Client: The target is a cupin domain-containing protein from Betaproteobacteria: MVEPHAPIPATFEDFERQALAKGYEQALVRTWAPQQIVQQHRHDFHASALVVAGEMWLTQSGTTRHLVPGDTFELDRSEPHEERYGPDGATYWVARRTSAA

The starting antibody Fv, with heavy and light chains each numbered sequentially, is: VH: QVQLQQSGPRLVRPSQTLSLTCAISGDSKSFDSYDLNWIRQSPSRGLEWLGYTLLDVPGLNDYAVSVKSRITVNPDTSRNQFTLQLNSVTPEDTALYYCARVDKYGVLKYWGQGTLVTVSS VL: QSALTQPASVSGSPGQSITISCTGTSSDIGVFNFFSWYQQHPDKAPKVLLYYGNLRASGVSSRFSGSKSGNTASLTISGLQAEDQADYHCSSYAGAPMFVFGGGTKLTVL

Predicted starting complex, target first:
Amino acid sequence: MVEPHAPIPATFEDFERQALAKGYEQALVRTWAPQQIVQQHRHDFHASALVVAGEMWLTQSGTTRHLVPGDTFELDRSEPHEERYGPDGATYWVARRTSAA
Amino acid sequence: QVQLQQSGPRLVRPSQTLSLTCAISGDSKSFDSYDLNWIRQSPSRGLEWLGYTLLDVPGLNDYAVSVKSRITVNPDTSRNQFTLQLNSVTPEDTALYYCARVDKYGVLKYWGQGTLVTVSS
Amino acid sequence: QSALTQPASVSGSPGQSITISCTGTSSDIGVFNFFSWYQQHPDKAPKVLLYYGNLRASGVSSRFSGSKSGNTASLTISGLQAEDQADYHCSSYAGAPMFVFGGGTKLTVL
């Protein structure tokens, strides 16, 4: 159940609660180093994330998006993607599930 | 409860390879959710992070500059273990070695019991 | 490159409040809240007390609190108790390297 106008969670705990209520299986905080590059890879889970600090560039389906705090991104299971992180790195809160969306 | 159990030798000769194993139990979540770390502690250097492997980004390992040329951290997901190999050890590698795992917040919550390794001839 | 600087020791009497400082760079502490505090009793592994600057880990007493000013983080222990006698380590997990530790502070309860 996705609410397209749900409030942006102010805390990780609110993010986690909302994610679990939507059927995600886990949520975690991910922090990435300044100017880190993560080469193309894929995961065996669906991911939905909210950027909360710093900035990043996400390439998926041949398109690169510049993401800043407040922006979200979603990755389907096994979707190829790569990431680049800004001069201060970035942090996002991410929810994951192995089931289809 | 996540528990980490370490094993490996307590005495290693200079120039040899130090190998330590960390076995993980009690984890009902996917191992892809968390990273796995090695940290050592000595009176002269305090706590020193050595490196990690990220289980959810295949092939992305990172190591401390001080050991980068000599260290490998390898997961063995089939046995729910991960290992540290530190090559060409010297007496300066004498320390208490810990494996550790982050929780969902990215902090080191789960620690092994520690293995005191002495490097001497 | 960056080391986190802590006092080597601090002391206090039961019932008092004490503060342990940890100074790093702007990327370690100043800009982000990706730093944590660990308590370590003799012959034990470190135990996380605070993360994200000031959030308490599960089961940690509200007597432990965290704050920062500029590039200096502070751990405050109120109502000091004998069992608080331990080593305290600050750590940054803001990115390069993934974890950085301070030199540790020995707290003595007199």

Consultant: All the structures and binding outcomes here are computed predictions, not measurements.

Client: The first mutant has heavy Asp56Gly, heavy Tyr105Asn and light Tyr51Phe. Asp56 forms salt bridges with target Arg30 and Arg96 and a backbone hydrogen bond to His43. Tyr105 rests on target Phe12 and hydrogen-bonds to Glu13, which light Tyr51 grazes.

Consultant: It scores far below the start, with no reliable pose. Losing charge pairs and an aromatic contact together may be the cause. The start remains the running best.

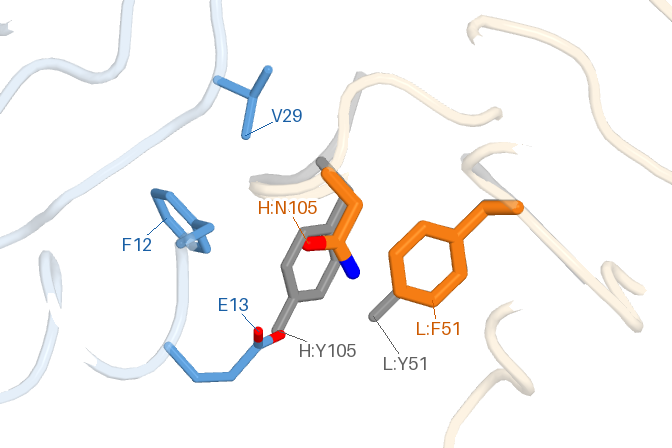
Heavy Tyr105Asn and light Tyr51Phe are overlaid on the earlier pose, with old side chains gray, new ones orange, and target Phe12, Glu13 and Val29 blue. Here and below, any dashes link polar atoms that lie close in one sampled model; the text goes by what most predictions agree on, which may be fewer bonds.

Client: What about heavy Lys29Ala with heavy Tyr105Asn? Lys29 has no persistent target contact.

Consultant: That scores below the start, and its placement is uncertain. I suspect Asn105 is too small and polar to cover target Phe12, though Lys29Ala may contribute.

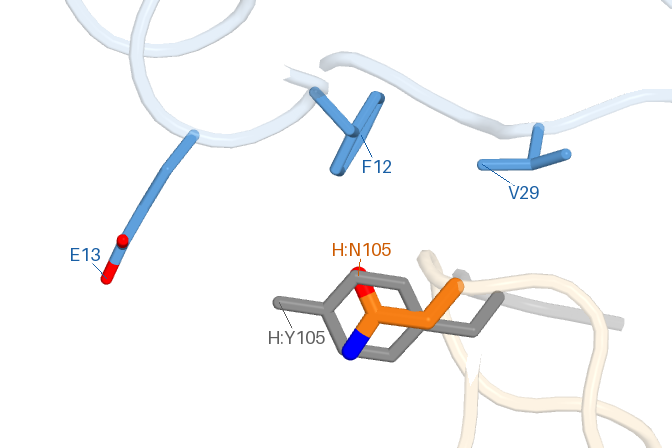
Heavy Tyr105Asn is shown with target Phe12, Glu13 and Val29.

Client: And heavy Asp32Asn, Leu54Ile and Asp56Ser? Asp32 has no regular partner, Leu54 lies against target Trp32, and Asp56 pairs with the target arginines.

Consultant: The start scores above this mutant, which has no dependable pose. Serine cannot form the salt bridges, a plausible cost, but the other mutations could also matter.

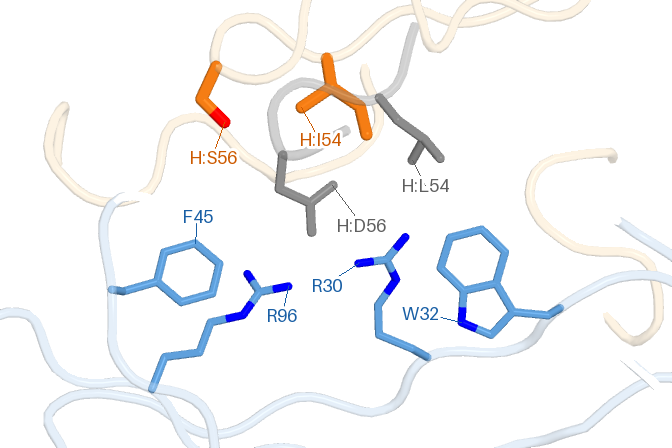
Heavy Asp56Ser and Leu54Ile are overlaid on the earlier pose near target Arg30, Trp32, Phe45 and Arg96.

Client: Next are heavy Tyr105Asp, heavy Gly106Ala and light Gly95Leu. Tyr105 meets target Phe12 and Glu13, while the glycines skim target Val29 and Ala33, respectively.

Consultant: This one scores far below the start and cannot be placed with confidence. Aspartate removes the ring and may repel target Glu13. Replacing glycines could also strain both CDR3 loops.

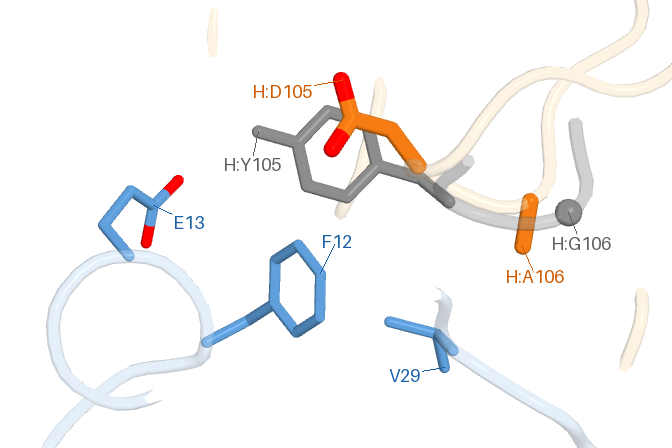
Heavy Tyr105Asp and Gly106Ala appear beside target Phe12, Glu13 and Val29.

Client: How do heavy Gly59Val and light Ala96Pro fare? Gly59, in CDR-H2, has no lasting contact, and Ala96, in CDR-L3, brushes target Pro34.

Consultant: They score far above the start, and both carry forward in the new running best. The pose shifts: heavy Val59 settles against target His41, heavy Leu54 leaves target Trp32, and light Pro96 holds no contact. Valine's added nonpolar surface may help, and proline may stiffen its loop, but their effects cannot be separated.

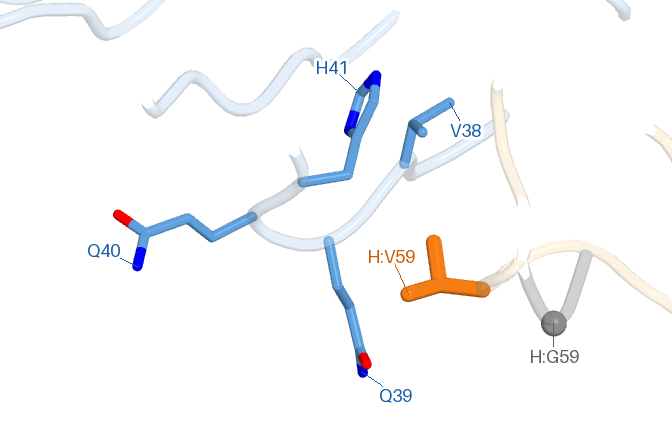
Heavy Gly59Val is shown with target Val38, Gln39, Gln40 and His41.

Client: From there, take heavy Phe31Lys and Val57Asp. Phe31 lies against target Gln26, Arg96 and Thr98, and Val57 against target His41.

Consultant: The pair scores far below the running best, without a trustworthy pose. Both put charges where nonpolar side chains were packed, and the lysine may be repelled by target Arg96.

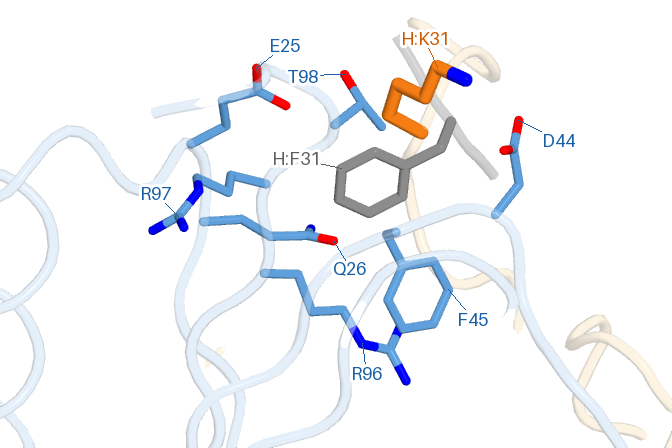
Heavy Phe31Lys appears among target Gln26, Phe45, Arg96 and Thr98.

Client: Consider heavy Ser33Val, Asp56Ala and Val57Ala. Ser33 hydrogen-bonds to target Gln26 and has a backbone hydrogen bond to Arg96. Asp56 holds the target arginines and touches Phe45, while Val57 meets target His41.

Consultant: The result scores far below the running best. Heavy Val33 has no stable contact, heavy Ala56 and Pro58 lean on target His41, and heavy Ala57 packs and pairs backbones with target Arg42. Heavy Leu60 loses target Trp32. The new contacts apparently fail to repay the lost bonds and packing.

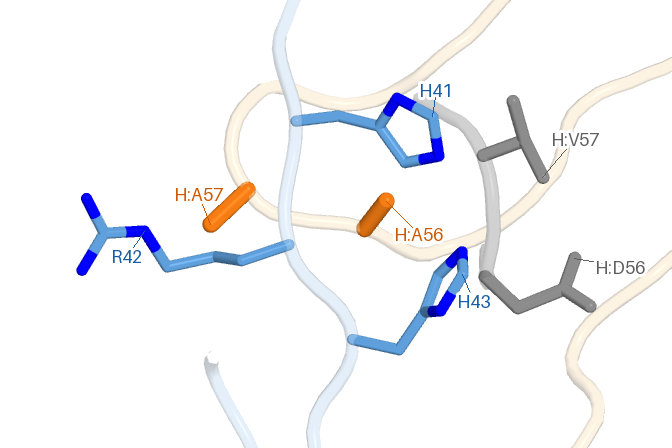
Heavy Asp56Ala and Val57Ala are shown by target His41, Arg42 and His43, with the old binder overlaid on the new pose.

Client: What of heavy Tyr105Arg with light Tyr52His and Ala94Ser? Tyr105 still engages target Phe12 and Glu13. The light residues only just reach target Val29 and Ala33, respectively.

Consultant: They score far below the running best, and no clear pose emerges. Arginine could in principle pair with target Glu13, but may cover Phe12 poorly. The light mutations may share the blame.

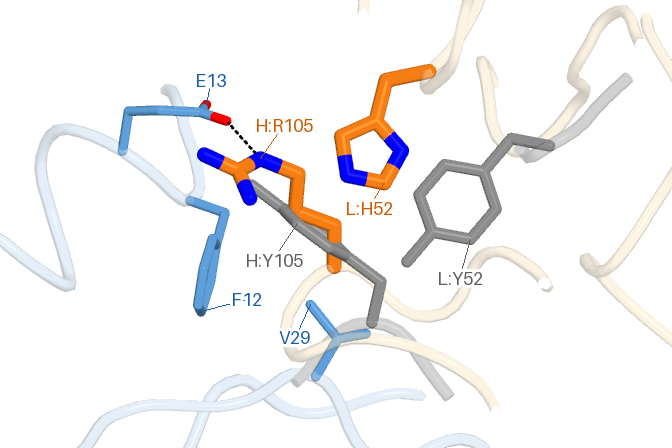
Heavy Tyr105Arg and light Tyr52His appear with target Phe12, Glu13 and Val29.

Client: And heavy Ser33Asp with Tyr105Ile? That changes the serine bonded to target Gln26 and Arg96, and the ring on target Phe12.

Consultant: It scores far below the running best, with its position unresolved. Aspartate may fit the serine's site badly, or isoleucine's branching near the backbone may hinder packing.

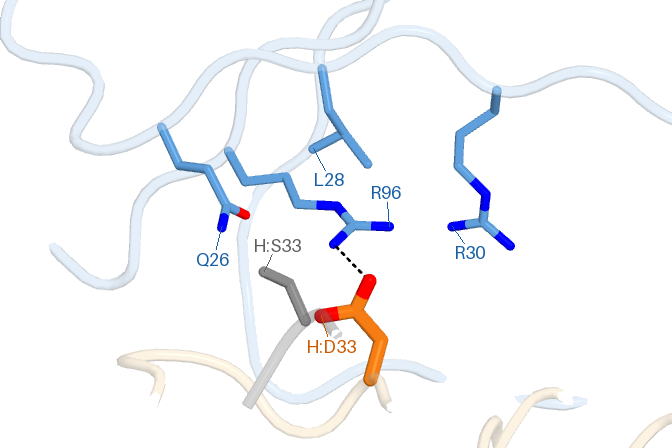
Heavy Ser33Asp is drawn with target Gln26, Leu28, Arg30 and Arg96.

Client: Suppose the mutations are heavy Phe31Ile and Tyr105His, replacing the ring on target Gln26, Arg96 and Thr98 and the one at target Phe12 and Glu13.

Consultant: The running best scores far above that mutant. In a shifted pose, heavy Ile31 touches target Gln26, Phe45 and Arg96, and light Pro96 reaches target Ala33. Heavy His105 keeps target Phe12 but drops the Glu13 bond. Less nonpolar surface at both sites may hurt, though the contacts don't clearly explain so large a fall.

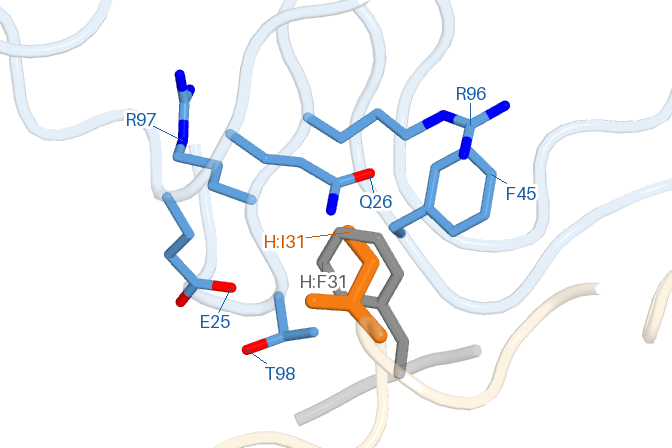
Heavy Phe31Ile is shown among target Gln26, Phe45, Arg96 and Thr98.

Client: What happens with light Met98Leu and Phe99Asn? Both sit in CDR-L3, and neither old residue consistently touches the target.

Consultant: This mutant scores above the running best and replaces it, so both mutations stay. Neither new residue holds a target contact, but heavy Asp32 gains a hydrogen bond to target Gln26. The effect is presumably indirect, perhaps through loop shape or the fit between the chains.

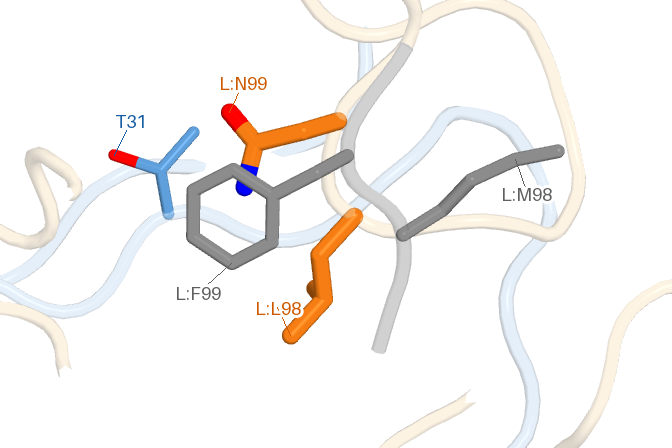
Light Met98Leu and Phe99Asn are drawn with target Thr31.

Client: Now heavy Val57Gln and Lys104Ile. Val57 touches target His41. Lys104, in CDR-H3, lies along target Phe12, Glu16 and Leu28, forms a salt bridge with Glu16, and pairs backbones with Val29.

Consultant: Together they score far below the running best and yield no reliable pose. Lysine offers a long hydrocarbon stem with a positive tip, which isoleucine probably cannot replace. Gln57 may add to the cost.

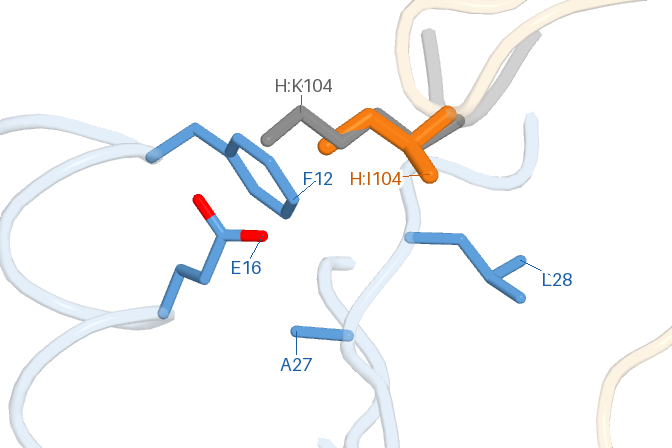
Heavy Lys104Ile is overlaid on the earlier pose beside target Phe12, Glu16, Ala27 and Leu28.

Client: At those same positions, how about heavy Val57Thr and Lys104Met?

Consultant: That also scores far below the running best. Heavy Met104 keeps target Phe12, Leu28 and the Val29 backbone bond, but loses Glu16. As the pose moves, heavy Thr57 packs and pairs backbones with target Arg42, and heavy Asp56 meets target His41. Heavy Asp32 and Val59 lose target Gln26 and His41, respectively. Since methionine mimics lysine's stem, the charge seems important, although the second mutation clouds that inference.

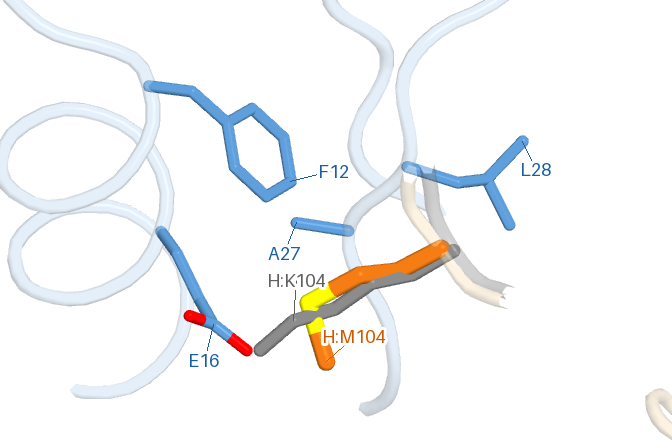
Heavy Lys104Met appears with target Phe12, Glu16, Ala27 and Leu28.

Client: And heavy Lys104Leu with light Tyr93His? The lysine bridges to target Glu16, and the tyrosine rests on target Thr31.

Consultant: This pair scores far below the running best, with no convincing placement. Leucine cannot form the salt bridge, and the smaller histidine may cover target Thr31 less well.

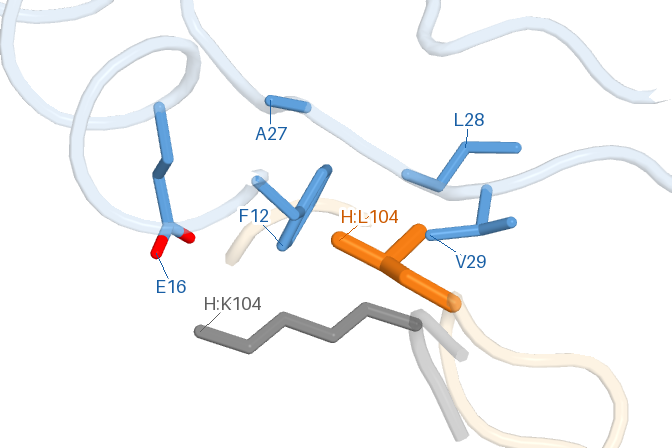
Heavy Lys104Leu is overlaid on the earlier pose near target Phe12, Glu16, Leu28 and Val29.

Client: How do heavy Phe31Gln and Lys104Phe compare? Lys104 has the same partners, and Phe31 now contacts target Gln26, Phe45, Arg96, Arg97 and Thr98.

Consultant: They score far below the running best, and the pose is uncertain. A ring at heavy 104 probably cannot make up for the missing charge, while glutamine gives up broad aromatic packing.

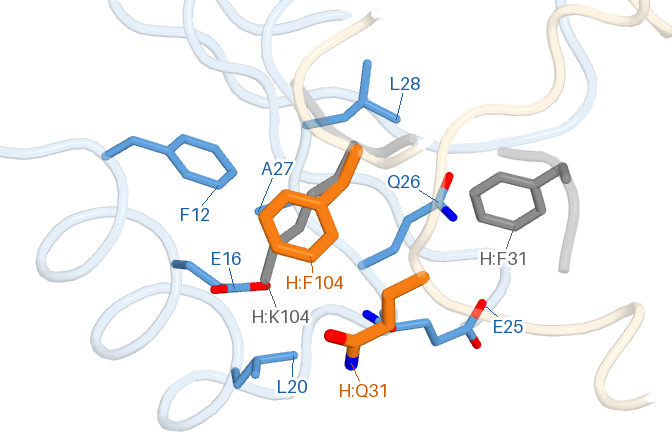
Heavy Phe31Gln and Lys104Phe are overlaid on the earlier pose with target Phe12, Glu16, Gln26 and Leu28.

Client: What about heavy Leu55Pro, Asp56Tyr and Tyr105Leu? Leu55 has no regular contact. Asp56 pairs with target Arg30 and Arg96 and touches Phe45. Tyr105 lies on target Phe12 and Val29 and bonds to Glu13.

Consultant: This mutant scores above the running best, and all three mutations are kept. The pose shifts, with heavy Tyr56 against target His41 and His43, and heavy Leu105 on target Phe12. Heavy Asp35 takes over the salt bridge to target Arg30, heavy Ser33 bonds to target Gln26, and heavy Val57 pairs backbones with target Arg42. Heavy Phe31 leaves target Gln26, Arg96 and Thr98.

Tyrosine may offset the lost aspartate with broad packing that glycine, serine and alanine cannot offer, and proline may reshape CDR-H2. No single mutation can be credited.

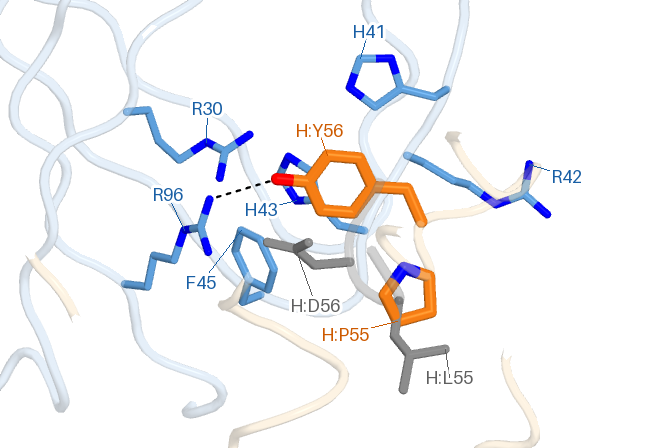
Heavy Asp56Tyr and Leu55Pro are shown with target Arg30, His41, Arg42, His43 and Arg96.

Client: Which design is best overall?

Consultant: That one, which scores far above the start and has a confidently predicted interface. It carries heavy Leu55Pro, Asp56Tyr, Gly59Val and Tyr105Leu, with light Ala96Pro, Met98Leu and Phe99Asn: VH: QVQLQQSGPRLVRPSQTLSLTCAISGDSKSFDSYDLNWIRQSPSRGLEWLGYTLPYVPVLNDYAVSVKSRITVNPDTSRNQFTLQLNSVTPEDTALYYCARVDKLGVLKYWGQGTLVTVSS VL: QSALTQPASVSGSPGQSITISCTGTSSDIGVFNFFSWYQQHPDKAPKVLLYYGNLRASGVSSRFSGSKSGNTASLTISGLQAEDQADYHCSSYAGPPLNVFGGGTKLTVL

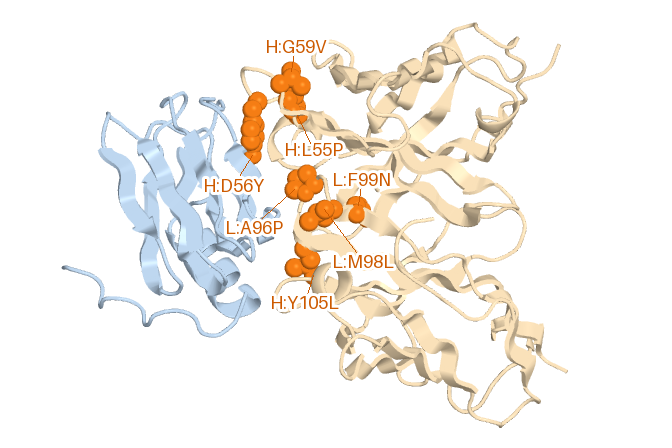
The final complex shows the target in pale blue, the binder in pale orange, and side chains that differ from the start as orange spheres.

Client: So what does this target want from a binder?

Consultant: At the target helix, the predictions favor lysine at heavy 104, with its stem on target Phe12 and nearby Leu28, its charge at Glu16 and its backbone paired with Val29. Heavy 105 suits tyrosine or leucine covering target Phe12, and the Glu13 hydrogen bond appears dispensable.

At the target loop from His41 to His43, they favor packing from CDR-H2: heavy Tyr56, Val57 and Pro58, with Val59 retained nearby and Leu60 on target Trp32 and Val38. Target Arg30 seems to want an acidic partner, either heavy Asp56 or Asp35. Heavy Ser33 supplies a small polar partner for target Gln26, and heavy Lys29 a positive one for target Glu25. Light Phe32, Phe34 and Leu98 add packing on target Asp88, Thr31 and Pro34, respectively, while light Ala94 pairs backbones with target Ala33.

The predictions disfavor uncharged replacements at heavy 104, charged or small polar residues at heavy 105, small neutral residues at heavy 56, and the replacements tried for heavy Phe31, Ser33 and Val57. Because every mutant combines mutations, each of these preferences is an inference from the combinations.